The target was a BetR domain protein from Lactobacillales: MDGRLLKAKIVIKGMKIEEFLTKANEYGKLDRSKYYRVLRGEDEFDRSEILTISKTLDLSDNEMLDIFFKQEVS

The starting nanobody, numbered sequentially along its chain, was: DVQLVESGGGLVQPGGSLRLSCAASGFTDNGYYMGWFRQAPGKEREFIGTIDWELGLTWYAVSEKGRFTISRDNSKNTLYLQMNSLRPEDTAVYYCARGTGIRSESYVDYWGQGTLVTVSS

Predicted structure:
């Protein structure tokens, strides 16, 4: 998972992290502590969380692949 | 009950090819990942690759890119692993898995029994 690309996408949509988390929880479930654990490399998002994030950020299939499924650099 | 049964393992010469199958039963929806792991003697089980069963998107461990291909046949509820250019280092028990995580075993809900692949001259 590419955490830098994910954070860049949130910024492009004009949101702070807390605004993003609030909006994501309107579409599904995305726990704040889970979000930060994943960004620290201590966990990974499950399928439901990936789909929730993708809907919140209006990601294309290619964007979703690039963020979540490609080999990350961190 | 979800059950996963691997088949297609056996003895193959270096440079050869082999196709593994994983027959799945007891599915109630398509909202999950399916994938392959392997465990060589004396080593930890390692991730090979995964497919999103609903969307058809695939991803692989970097070390296996280009030699192994994952595919599925929805009409048969069957997952496949095509392995080409096999090497002695590919000798392992190969496991079919179903879960919701990209690559972590902690997100695997169901494992198959495994099928042994031996690559030796």
């Amino acid at each position: 998972m590419d955490g830098r690309l994910l954070k860049a996408k949130i910024v492009i949509k004009g949101m702070k992290i807390e605004e993003f988390l609030t909006k994501a929880n309107e579409y599904g479930k995305l726990d704040r502590s889970k979000y930060y654990r994943v960004l620290r490399g201590e966990d990974e998002f499950d399928r439901s969380e990936i789909l929730t994030i993708s809907k919140t950020l209006d990601l294309s299939d290619n964007e979703m692949l690039d963020i979540f499924f490609k080999q990350e650099v961190s | 009950d979800v059950q996963l049964v691997e088949s297609g393992g056996g003895l193959v010469q270096p440079g050869g090819s082999l196709r593994l199958s994983c027959a799945a039963s007891g599915f109630t929806d398509n909202g999950y990942y399916m994938g392959w792991f392997r465990q060589a003697p004396g080593k930890e089980r390692e991730f090979i690759g995964t497919i999103d069963w609903e969307l058809g998107l695939t991803w692989y461990a970097v070390s296996e890119k280009g030699r192994f291909t994952i595919s599925r046949d929805n009409s048969k509820n069957t997952l496949y692993l095509q392995m080409n250019s096999l090497r002695p280092e590919d000798t392992a028990v190969y496991y079919c898995a179903r879960g919701t995580g990209i690559r972590s075993e902690s997100y695997v809900d169901y494992w198959g029994q495994g099928t042994l692949v031996t690559v030796s001259s």

All structures and outcomes described here were computed, and none was measured.

Predicted affinity after G101R, I102N and Y107R, all in the binder's CDR3, fell far below that of the starting design, which remained the baseline. Ile102 had rested against the target's hydrophobic Ile50, Phe68 and Phe69, while Tyr107 had hydrogen-bonded to target Lys34, Asp43 and the Glu44 backbone. The variant could not be placed reliably, and no single mutation could be blamed.

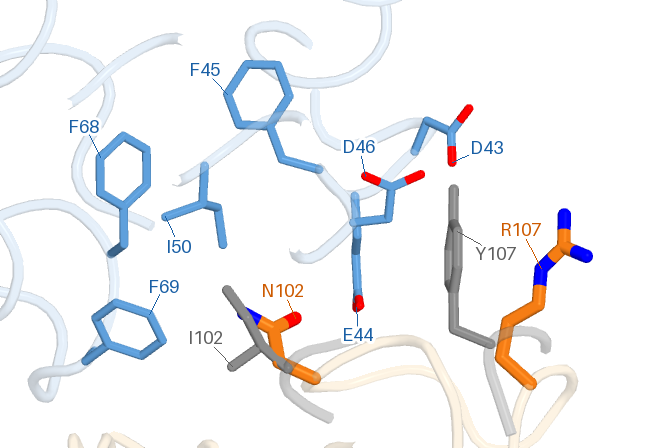
Y107R and I102N near target Glu44, Ile50 and Phe69, with old side chains gray, new ones orange and target residues blue. These views use one predicted model apiece and draw its polar contacts as dashes; some don't hold up in repeat predictions, and the text doesn't count them.

The variant with Y33F, L57F and R103K was predicted to associate more readily and became the baseline. In CDR2, Leu57 had contacted target Leu65, whereas Phe57 also reached Asp61, Met64 and Phe69. Binder positions 33 and 103 kept their contacts. Broader coverage of this largely hydrophobic helical surface plausibly helped, although L57F was not tested alone.

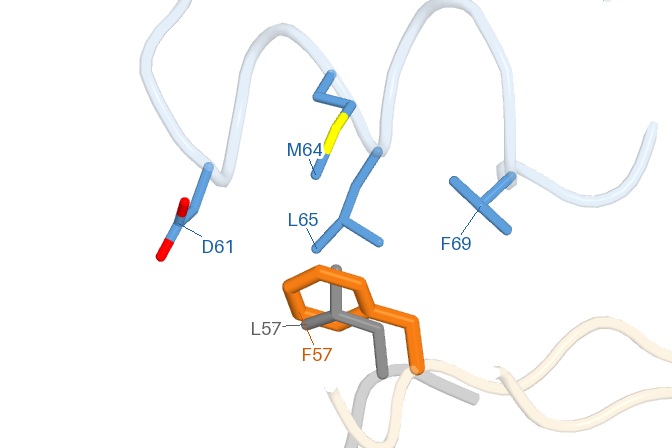
L57F beside target Asp61, Met64, Leu65 and Phe69.

Modelling G101T suggested essentially unchanged binding, so the binder kept Gly101. Glycine had only grazed target Glu44; threonine hydrogen-bonded to it and also met Asp46. Meanwhile, binder Tyr107 lost its hydrogen bonds to target Lys34 and the Glu44 backbone, perhaps cancelling the gain.

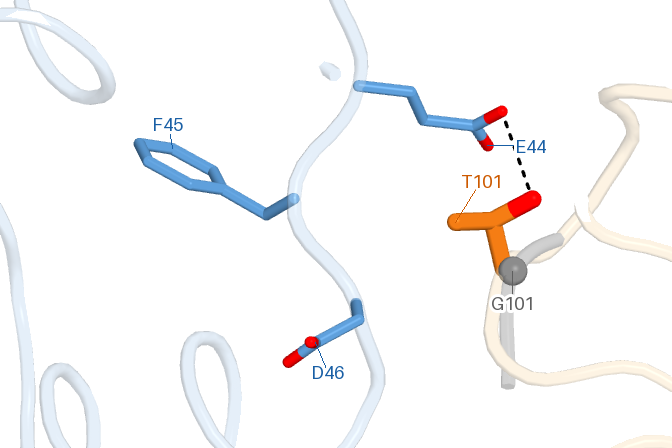
G101T beside target Glu44, Phe45 and Asp46.

I102F with Y107N deserved a look because it severely impaired predicted binding, and neither was kept. No dependable bound structure emerged. A bulkier ring at binder position 102 may have fitted poorly against target Ile50 and Phe69, or asparagine may have been too short to reproduce Tyr107's hydrogen bonds.

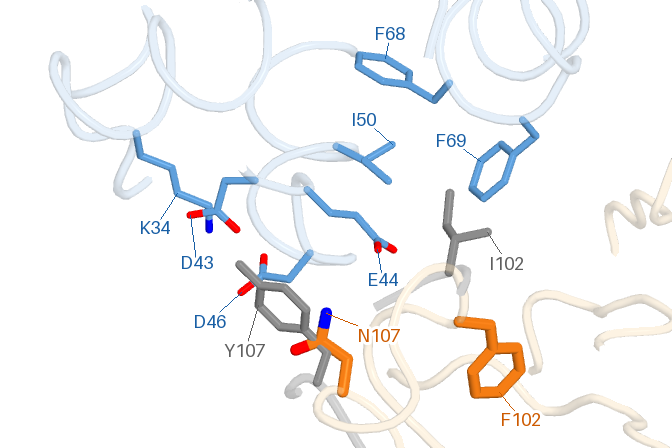
Y107N and I102F near target Lys34, Asp43, Glu44, Ile50 and Phe69.

Expected affinity after G31D, F57N and T100E stood far below the baseline's, and the variant, whose placement was uncertain, was dropped. It replaced the binder's Phe57 ring with a small polar group and added negative charges near target Arg47, which binder Asp52 and Glu54 already engaged. Either change could have hurt.

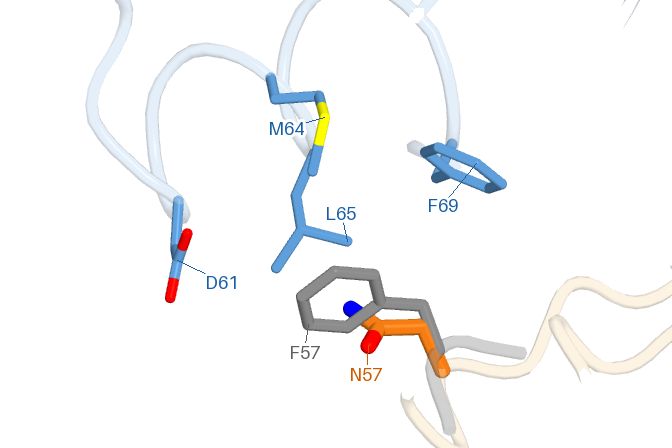
F57N laid onto the earlier design's pose, near target Asp61, Met64, Leu65 and Phe69.

The variant carrying G31S in CDR1 and T100R in CDR3 was predicted to bind more readily, and both mutations were carried forward. Ser31 brushed target Arg47 just as glycine had, and Arg100 preserved the hydrogen bond between its backbone and that of Arg47. These contacts did not explain the gain.

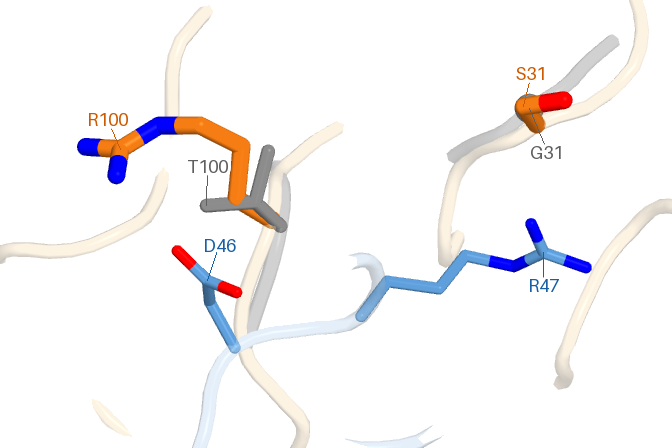
T100R and G31S beside target Asp46 and Arg47.

Evaluating F33N in CDR1 suggested much poorer binding, so Phe33 stayed. Its ring had lain against target Arg47 and Phe69, whereas asparagine hardly reached Arg47 and lost Phe69. An aromatic face can cover both an arginine and another ring, which a short amide probably could not manage here.

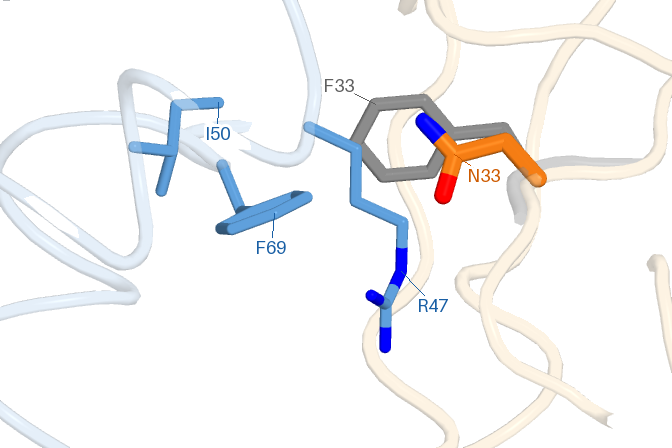
F33N beside target Arg47, Ile50 and Phe69.

W59S in CDR2 merited attention because it improved predicted binding, giving a new baseline. Tryptophan had leaned on target Phe69 and Gln71. Serine gave up Gln71 but stayed against Phe69 and hydrogen-bonded to its backbone. A small hydroxyl apparently suited this helix end better than a large ring did.

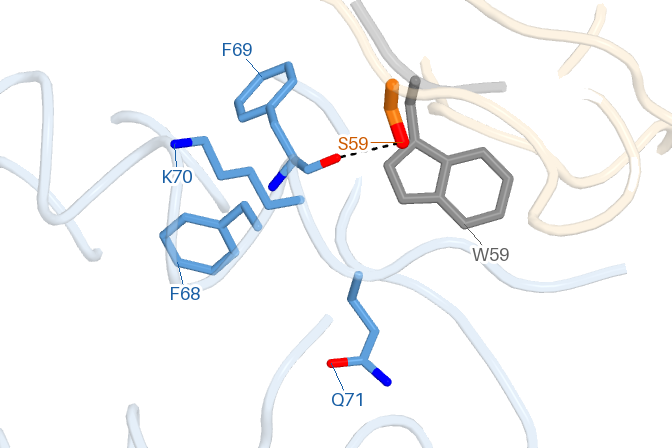
W59S beside target Phe68, Phe69, Lys70 and Gln71.

Computed affinity after K103R was about level with the baseline's, and Lys103 was retained. Both residues hydrogen-bonded to target Glu44 through the binder's backbone, so exchanging one long, positive side chain for another probably mattered little.

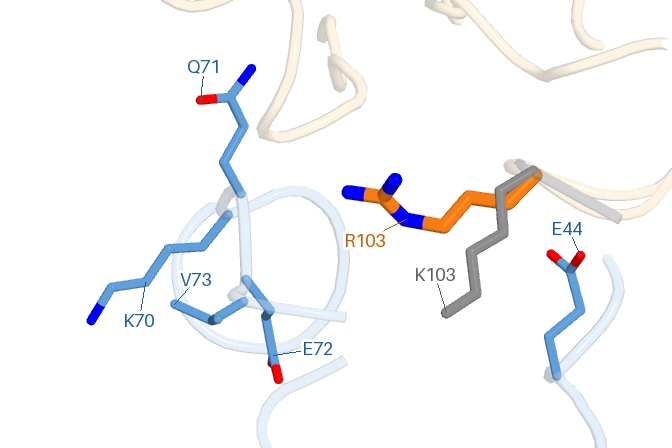
K103R near target Glu44 and Lys70 through Val73.

The variant combining F33Y, F57L and I102F was predicted to associate far less readily and was discarded. Binder Tyr33 kept the contacts of Phe33, but Leu57 held only target Phe69, losing Asp61, Met64 and Leu65. Binder Phe102 kept its backbone bond to target Glu44 but lost Phe69. Reduced hydrophobic contact at either position could have contributed.

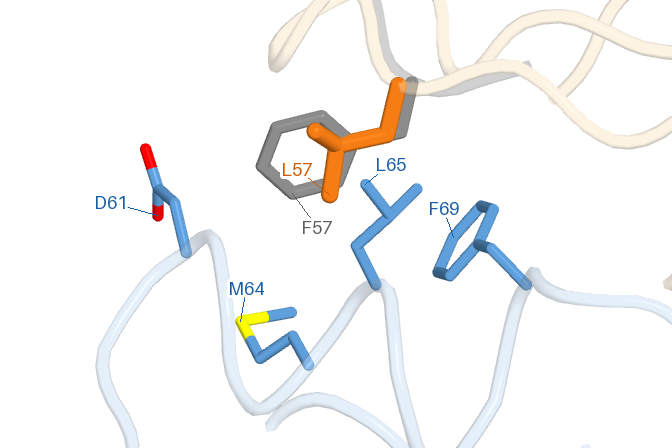
F57L beside target Asp61, Met64, Leu65 and Phe69.

Modelling S104R in CDR3 suggested little change in binding, so Ser104 remained. Arginine preserved serine's contacts with target Glu44, touched Asp43 and hydrogen-bonded to the Gly41 backbone. Although positive charge seemed suited to this acidic loop, the extra contacts brought no evident benefit.

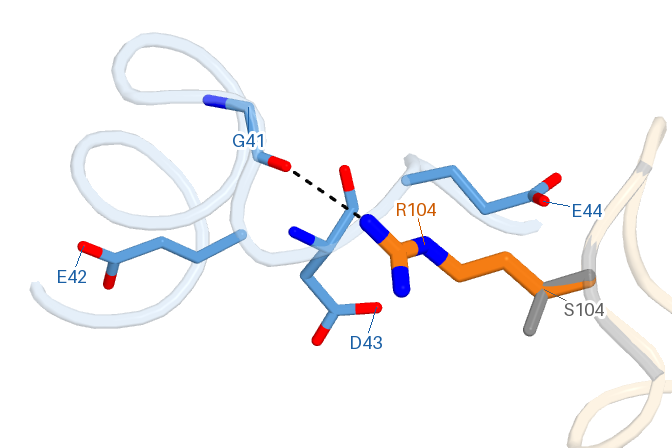
S104R beside target Gly41, Glu42, Asp43 and Glu44.

F57H with I102V was notable because it weakened predicted binding, and the pair was set aside. Binder Val102 kept isoleucine's contacts with target Glu44 and Phe69. Binder His57 lost target Asp61, and binder Asp52 no longer touched Phe69. The more polar histidine may have matched target Met64 and Leu65 less well, though valine's share was unresolved.

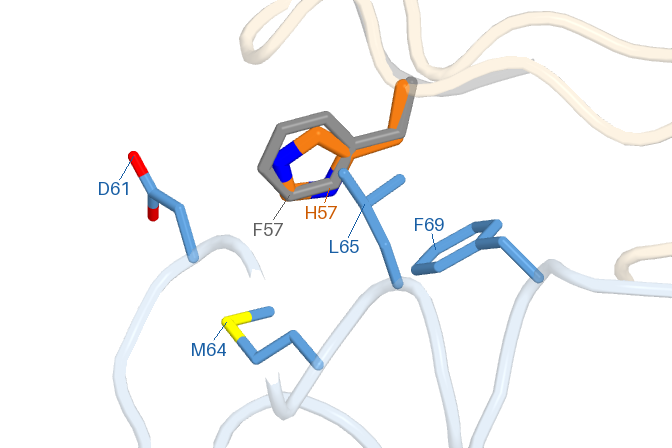
F57H beside target Asp61, Met64, Leu65 and Phe69.

Predicted affinity after G101D lay far below the baseline's, so glycine again stayed. The variant had no trustworthy placement, but the binder's Gly101 had sat near target Glu44 and Asp46. Since neutral threonine had been tolerated, charge repulsion seemed a likelier cause than size.

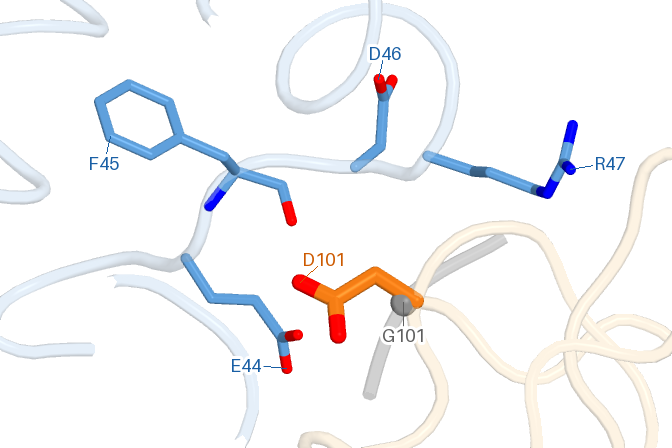
G101D laid onto the earlier design's pose, near target Glu44, Phe45, Asp46 and Arg47.

The variant with S31N, F33V and S59K was expected to bind far less readily and was not adopted. Binder position 31 remained peripheral, while Val33 lost target Phe69 and scarcely met Arg47. Binder Lys59 lost serine's hydrogen bond and only skimmed target Met1, Phe68, Phe69 and Lys70. The loss at position 33 echoed F33N, but the effects could not be separated.

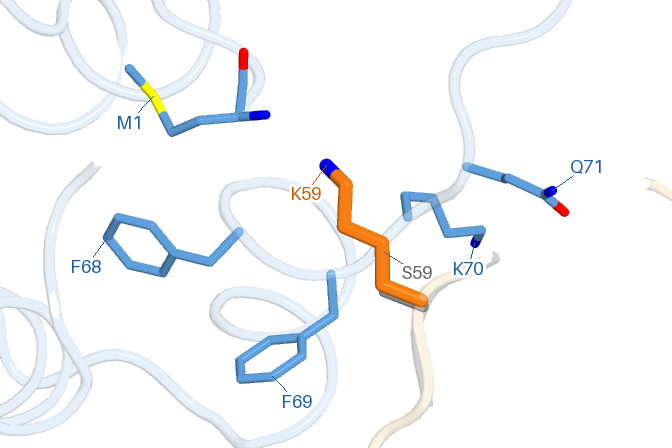
S59K near target Met1, Phe68, Phe69, Lys70 and Gln71.

Evaluating Y32Q with K103I suggested poorer binding, leaving the baseline unchanged. In CDR1, Gln32 made only glancing contact with target Arg47, as tyrosine had. Binder Ile103 kept the backbone bond to target Glu44 and even gained Gln71, so the contacts left the decline unexplained.

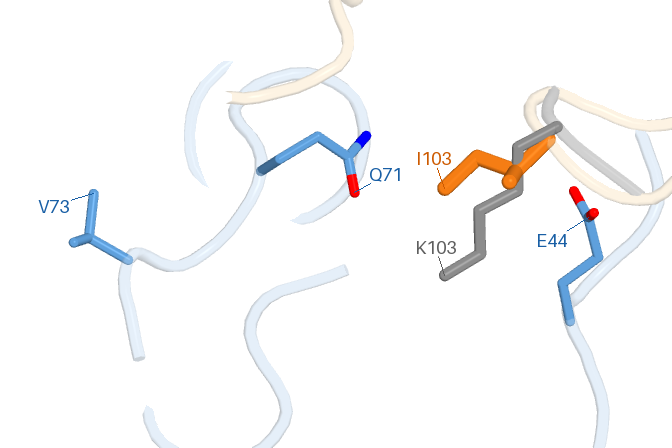
K103I near target Glu44, Gln71 and Val73.

T58L with S59W was of interest because it impaired predicted binding, and neither was retained. Binder position 58 stayed at the fringe of target Phe69. Trp59 regained target Gln71 but lost the hydrogen bond to the Phe69 backbone, consistent with the earlier preference for serine, although Leu58 may also have contributed.

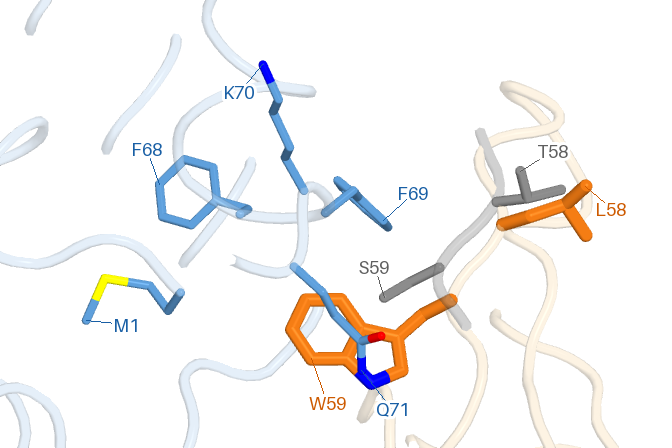
S59W and T58L near target Phe68, Phe69, Lys70 and Gln71.

The best design carried G31S, Y33F, L57F, W59S, T100R and R103K. It had a confidently modelled interface and was predicted to bind far better than the starting nanobody.

Its sequence was: DVQLVESGGGLVQPGGSLRLSCAASGFTDNSYFMGWFRQAPGKEREFIGTIDWELGFTSYAVSEKGRFTISRDNSKNTLYLQMNSLRPEDTAVYYCARGRGIKSESYVDYWGQGTLVTVSS

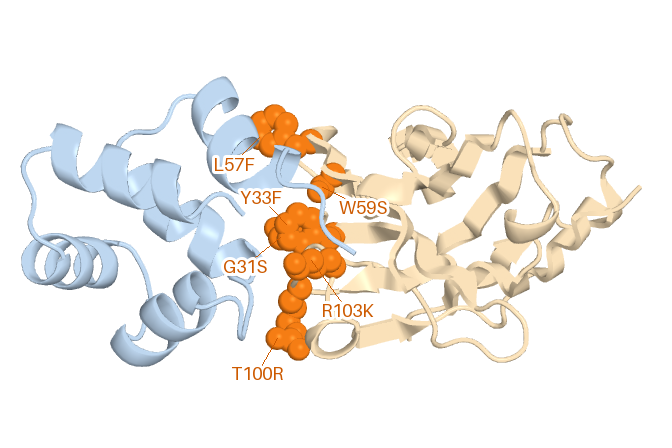
The whole final complex, with the target pale blue, the binder pale orange and side chains that differ from the start as orange spheres.

The predictions favored hydrophobic coverage around target Phe69, supplied by the binder's Phe33, Phe57 and Ile102, with a small, hydrogen-bonding serine at position 59. Binder Asp52 and Glu54 formed salt bridges with target Arg47, though neither was varied. CDR3 held target Arg47 and Glu44 through its backbone at positions 100 and 102 to 104, while binder Tyr107 hydrogen-bonded to target Lys34 and the acidic loop. Lysine and arginine served about equally at binder position 103, as did serine and arginine at 104.

The clearest things to avoid in the binder were a small polar residue at 33, a negative charge at 101 and, less severely, tryptophan at 59. Replacing Phe57, Ile102 or Tyr107 was also disfavored, but only in variants that changed several positions together.